Side-chain requirements for a minibinder against FliT

The binding site on FliT from Scandinavium goeteborgense posed a mixed chemical problem. Its helices carry leucines and aromatic rings among acidic and basic residues, so a binder had to cover nonpolar surface without burying unpaired charges. All structures and outcomes here came from a structure prediction model, and real binding may differ.

Target sequence: MDNAVVVQLEELLTRNHTLFELAEQEAWDVFADEVEAYSARLKTMVDVDFTHLESTEREMAAQLLETLLIQDARLRQCIQARLNTLSGEMSSLRKNRRSAHAYTAV

Starting 82-residue minibinder: MDEELKKIKKEIRNLSSPDILRFLFTRAIIFLKMFFALFESAGDKNPDEYEKLKKKYEKMIEDLEEALEEIERRERRERRRR

Here is the predicted structure of the unmutated complex.
């Protein structure tokens, strides 16, 4: 079957790289579309049976899953960091408007 | 500068949308469940080591499920107030 567990996990890894590229480009509309496509693919994998994997396939799957877990945590951190940056930019803009207003309100 | 604030607010709304938050936590839960299922499918394991790892992953999954449930509760409350 050309949709073996390892191939499916490799596809998810490739889709992760796409998500990171879109986040880096701040292309959040396209990011949301990829999230939908990713979610659909992920749902087809929920019931994957690992009990029949050969030893080599098992090791490859373990390595791919570990990488996916690390990248998942990194993506969550990336989005949180972007939210923190945006909140700071908003606060800075409000302070700058207040400072400029104070100088002109004499 | 009103335009700059509008862009920042729009981006915050997109990034903090319930759909994106749900995706992030659901994906983490699925990967953890798959990783543990893979671990369980391996050969003989040290029973003490297995139980410690099982409890660790169950706790991680439980924490993520609580976060996901909170996101869904907030989304339901928001809809009802409209």
């Amino acid at each position: 079957m050309d949709n073996a567990v390892v191939v499916q996990l490799e596809e998810l890894l490739t889709r992760n790289h796409t998500l990171f590229e879109l986040a880096e480009q701040e292309a959040w509309d396209v990011f949301a579309d990829e999230v939908e496509a990713y979610s659909a693919r992920l749902k087809t994998m929920v019931d994957v049976d690992f009990t029949h994997l050969e030893s080599t396939e098992r090791e490859m799957a373990a390595q791919l899953l570990e990488t996916l877990l690390i990248q998942d945590a990194r993506l969550r951190q990336c989005i949180q960091a972007r939210l923190n940056t945006l909140s700071g930019e908003m606060s800075s803009l409000r302070k700058n408007r207040r400072s400029a207003h104070a100088y002109t309100a004499v | 500068m009103d335009e700059e604030l509008k862009k920042i607010k729009k981006e915050i709304r997109n990034l903090s949308s319930p759909d994106i938050l749900r995706f992030l936590f659901t994906r983490a839960i699925i990967f953890l469940k798959m990783f543990f299922a893979l671990f369980e499918s391996a050969g003989d394991k040290n029973p003490d080591e297995y139980e410690k790892l099982k409890k660790k992953y169950e706790k991680m999954i439980e924490d993520l499920e609580e976060a996901l449930e909170e996101i869904e509760r907030r989304e339901r409350r928001e809809r009802r107030r409209r």

Mutations were made in the binder's first helix (positions 4 to 16) and second helix (positions 23 to 41). Each variant was built from and compared with the baseline, the best design up to that point.

The first variant changed E to W at position 11, and predicted affinity fell sharply. The glutamate had formed a salt bridge with target R82 and a hydrogen bond with target W28, despite lying near the acidic target E26. Tryptophan cannot supply that negative charge, but the model could not place the variant reliably, so its contacts were unknown.

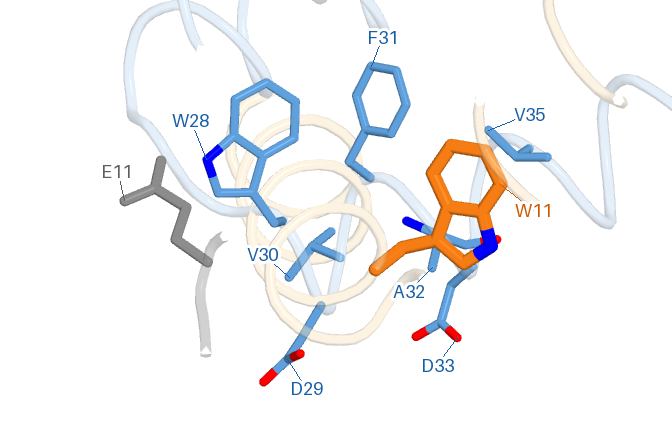
E to W at position 11, overlaid on the earlier design's pose near target W28, F31 and A32, with the old side chain gray, the new one orange and target residues blue. Throughout, dashed lines are the polar contacts of just the one model drawn; the text counts only contacts that most of the models share.

With E to H at position 4 and L to A at position 5, predicted affinity was essentially unchanged. Histidine kept the contact with target L93, while alanine only grazed target M90 and L93, which leucine had rested against. That nonpolar contact therefore seemed dispensable.

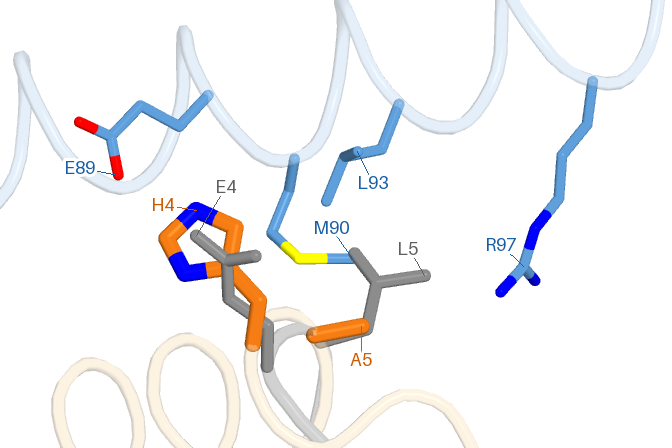
E to H at position 4 and L to A at position 5, with target E89, M90, L93 and R97.

Combining E to W at position 11 with F to Y at position 31 gave a poorer predicted binder. Tryptophan hydrogen-bonded to target E26, but the salt bridge to target R82 was gone. Tyrosine hydrogen-bonded to target Y38 and lost phenylalanine's contact with target L12. The contacts did not explain why the pair fared less badly than tryptophan alone.

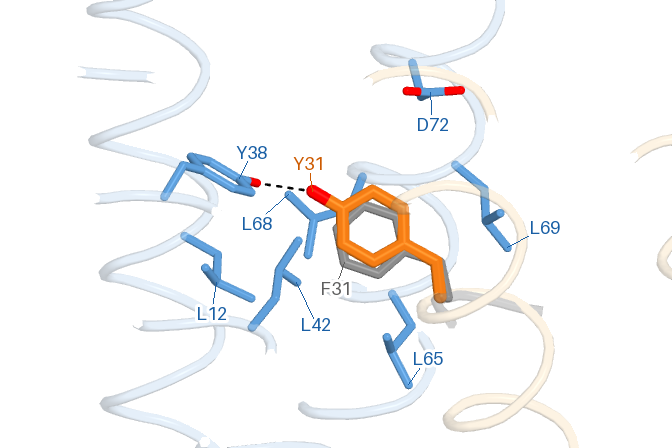
F to Y at position 31, with target L12, Y38, L42, L68, L69 and D72.

Changing L to Y at position 5 left predicted binding about the same. The ring lay against target M90 and L93 as leucine had, so extra bulk at this end of the helix brought no apparent benefit.

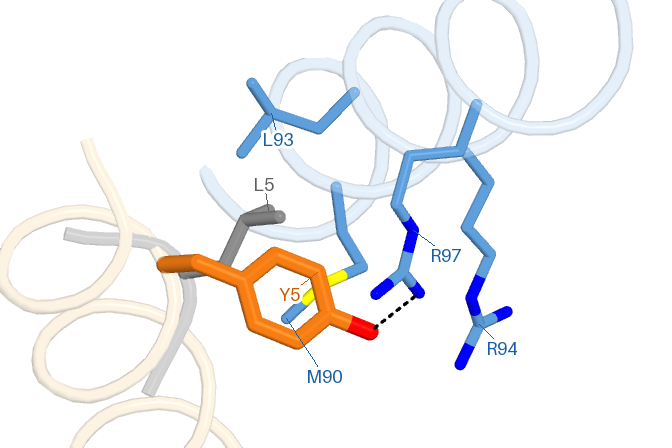
L to Y at position 5, with target M90, L93, R94 and R97.

Predicted affinity decreased with E to V at position 11, R to E at position 27 and L to M at position 32. Valine made no lasting contact. The binder's R27 had paired with target D72 and hydrogen-bonded to target N16, whereas glutamate put a like charge beside D72 and paired with target R76. Methionine met target V35 and S39 in place of L69, as the binder adopted a different pose. Charge reversal was a plausible cause, though it was not tested alone.

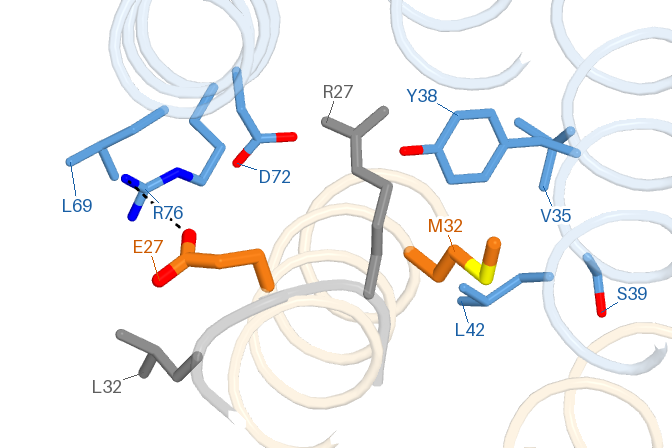
R to E at position 27 and L to M at position 32, with target V35, S39, L69, D72 and R76.

A variant with N to F at position 14, S to L at position 16 and L to I at position 38 was a much better predicted binder. The asparagine and serine had only skimmed the target. Phenylalanine now lay against target W28, F31 and A32, and leucine against target L83. Isoleucine kept target F50, R58 and A61 but lost A62. Covering more nonpolar surface probably drove the gain, although no single mutation could be credited. All three entered the baseline.

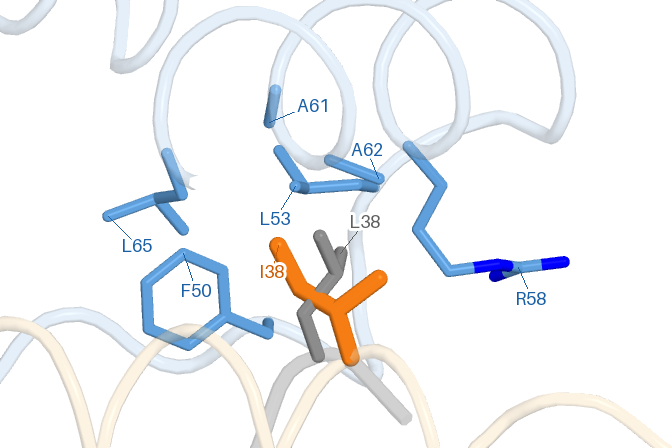
L to I at position 38, with target F50, R58, A61, A62 and L65.

The combination of E to F at position 4, I to K at position 8 and F to M at position 23 made predicted binding much weaker. The new phenylalanine lost contact with target L93. Lysine gained a salt bridge with target E89 but brought positive charge near target R82. Methionine retained only V35 of the target L19, V35 and Y38 patch that the ring had covered. The new ion pair apparently did not offset these costs.

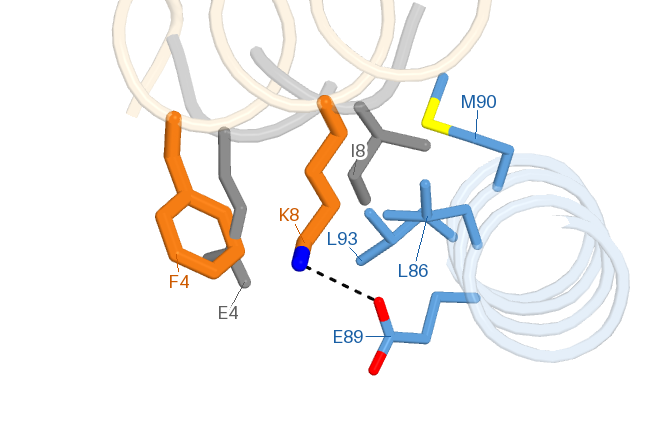
I to K at position 8 and E to F at position 4, with target L86, E89, M90 and L93.

After E to Y at position 4, E to K at position 11 and F to V at position 31, the design was far less likely to bind, by the model. Tyrosine made no stable contact. Lysine paired with target E26 but gave up the bonds to target R82 and W28. Valine reached only target L69, probably leaving empty much of the pocket that phenylalanine had filled among target L12, Y38, L42, L65, L68 and L69.

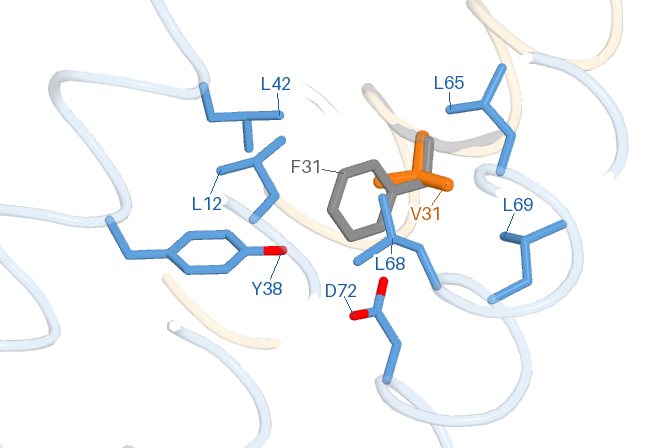
F to V at position 31, with target L12, Y38, L42, L65, L68 and L69.

Predicted affinity fell steeply with I to Y at position 8, F to Y at position 14 and L to A at position 15. The original residues had covered a largely nonpolar strip including target W28, F31, I79, L83 and L86. Added hydroxyls and a shortened side chain may have spoiled that fit, but the model found no dependable arrangement from which to judge.

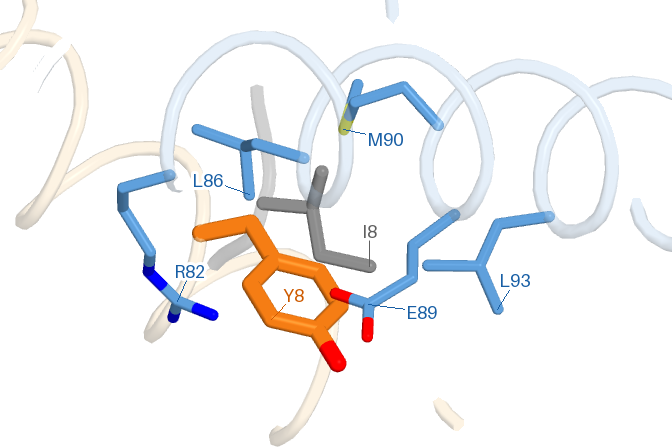
I to Y at position 8, with target R82, L86, E89, M90 and L93.

The single mutation A to S at position 28 raised predicted affinity. Alanine had scarcely reached target D72 and R76, whereas serine hydrogen-bonded to both. A hydroxyl can donate to a carboxylate and accept from an arginine while adding little bulk, which likely suited this charged spot. The serine joined the baseline.

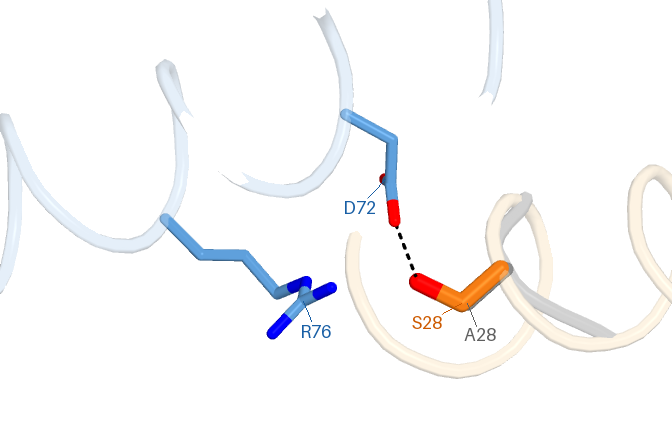
A to S at position 28, with target D72 and R76.

Substituting L to Y at position 16 had no clear effect on predicted affinity. Both side chains rested on target L83, and the larger one found no additional partner. Leucine was retained.

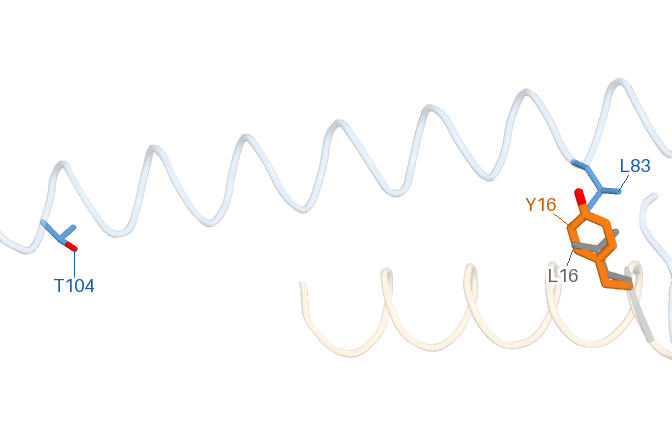
L to Y at position 16, with target L83 and T104.

With E to I at position 4, predicted binding held steady. Isoleucine touched target L93, as glutamate and histidine had, suggesting that this contact depended little on charge. The baseline kept its glutamate.

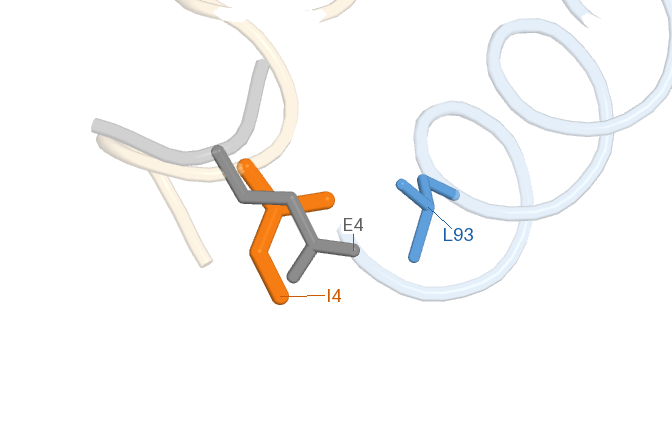
E to I at position 4, with target L93.

Pairing L to E at position 5 with F to L at position 35 increased predicted affinity. Glutamate still touched target M90 and formed salt bridges with target R94 and R97, which neither alanine nor tyrosine had offered. Leucine kept target L65 and E66 and exchanged L69 for A62. Charge pairing was a reasonable explanation, but the two contributions were not separated. Both mutations were carried forward.

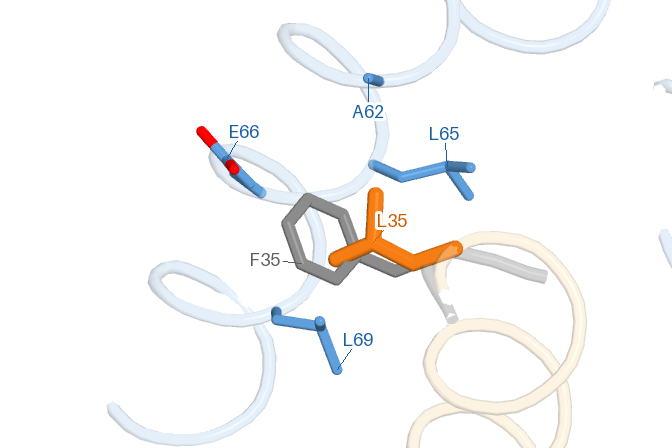
F to L at position 35, with target A62, L65, E66 and L69.

Predicted binding was weaker with I to V at position 8 and F to Y at position 31. The shorter valine retained target L86 and M90 but no longer reached E89. Tyrosine again hydrogen-bonded to target Y38 and lost target L12. Either mutation could have loosened the fit.

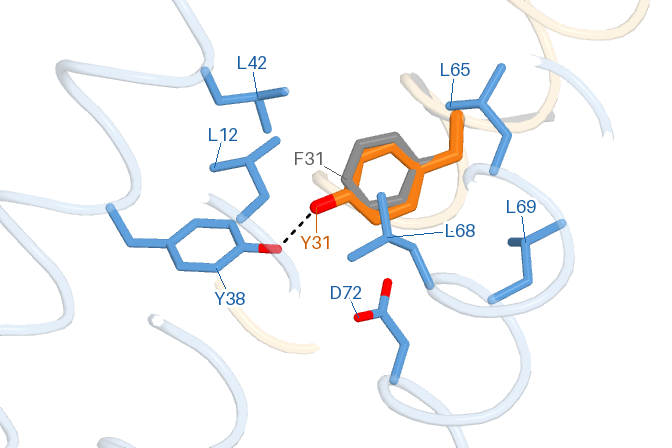
F to Y at position 31, with target L12, Y38, L42, L68, L69 and D72.

Together, E to D at position 5, I to A at position 8 and F to L at position 31 produced a large fall in predicted affinity. Aspartate kept the charge but appeared too short to form the salt bridges to target R94 and R97. Alanine touched only target M90. Leucine held target L65, L68 and L69 but lost L12, Y38, L42 and D72. Each mutation reduced reach, so the loss could not be assigned to any one.

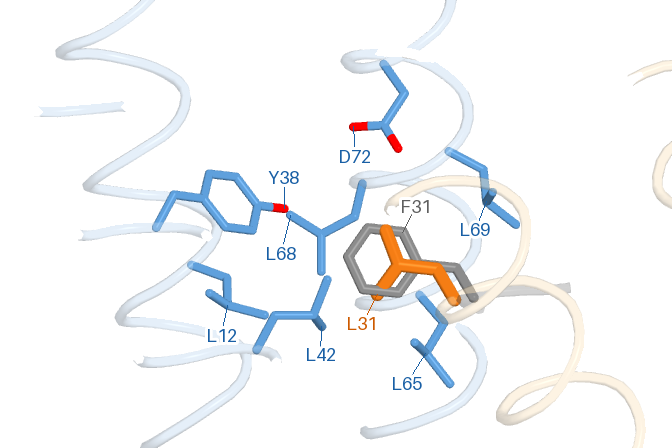
F to L at position 31, with target L12, Y38, L42, L65, L68 and L69.

Changing S to N at position 41 lowered predicted affinity. Both residues touched target T51, in a loop at the edge of the site, and binder Y57 even gained a hydrogen bond to target E66. The contacts did not account for the decrease.

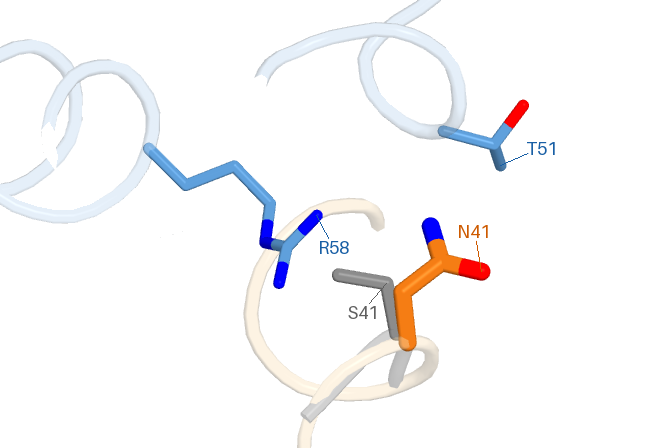
S to N at position 41, with target T51 and R58.

On its own, F to Y at position 31 yielded a poorer predicted binder. Tyrosine preserved most of the ring's contacts and hydrogen-bonded to target Y38, but again lost target L12. The hydroxyl probably fitted poorly in this leucine-rich pocket, at a cost that the new bond did not repay. This mutation may thus have contributed to the decreases in the earlier variants that contained it.

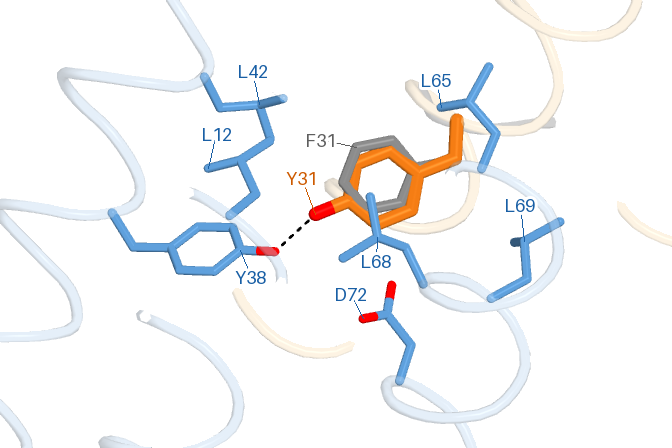
F to Y at position 31, with target L12, Y38, L42, L65, L68 and L69.

When L to Y at position 15 was combined with F to I at position 31, predicted affinity decreased. Tyrosine kept target I79 and L83 but lost W28 and R82, and binder E11 no longer hydrogen-bonded to target W28. Isoleucine reached only target L65, L68 and L69, apparently underfilling the pocket as valine and leucine had. The baseline stood.

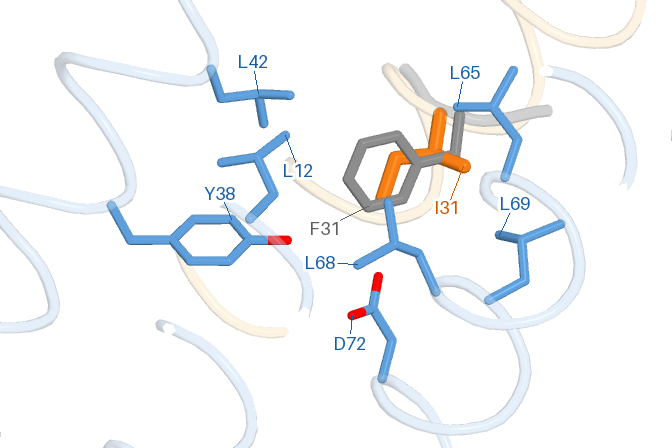
F to I at position 31, with target L12, Y38, L42, L65, L68 and L69.

The best design overall carried L to E at position 5, N to F at position 14, S to L at position 16, A to S at position 28, F to L at position 35 and L to I at position 38. Its predicted binding was much stronger than that of the starting design, and its interface was modelled with confidence.

Final sequence: MDEEEKKIKKEIRFLLSPDILRFLFTRSIIFLKMLFAIFESAGDKNPDEYEKLKKKYEKMIEDLEEALEEIERRERRERRRR

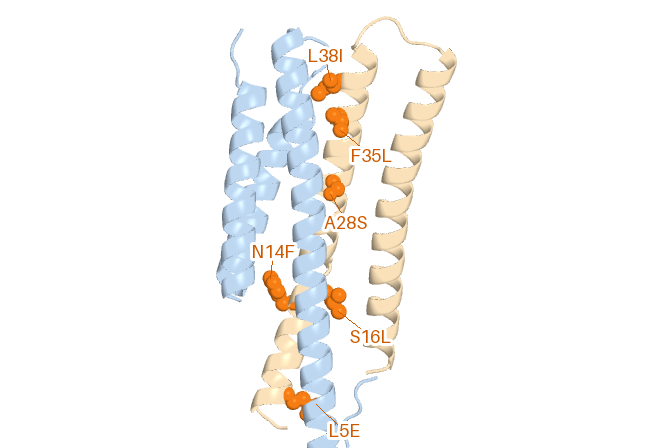
The whole final complex, with the target pale blue, the binder pale orange and side chains that differ from the start as orange spheres.

The predictions favored a broad nonpolar face on both binder helices. The clearest preference was for phenylalanine at position 31, in the pocket around target L12, Y38, L42 and L68, since every replacement lost L12 and appeared only in poorer predicted binders. With less direct evidence, they favored binder I8 and L15 along target L86 and L83, rings at positions 14 and 23 against target W28 and Y38, respectively, and aliphatic residues at positions 35 and 38. Position 16 accepted leucine or tyrosine, and position 4 accepted glutamate, histidine or isoleucine.

Among polar residues, the predictions favored serine at position 28 between target D72 and R76, glutamate at position 11 for target R82, arginine at position 27 for target D72, and glutamate at position 5 for target R94 and R97. Of these, only the serine's benefit was shown by a single mutation, and that of the position 5 glutamate remained tentative. The changes to avoid, by the model, were a hydroxyl or a smaller side chain at position 31, tryptophan at position 11, asparagine at position 41 and, on evidence from combined mutations, charge reversal at position 11 or 27 and shorter side chains at position 8.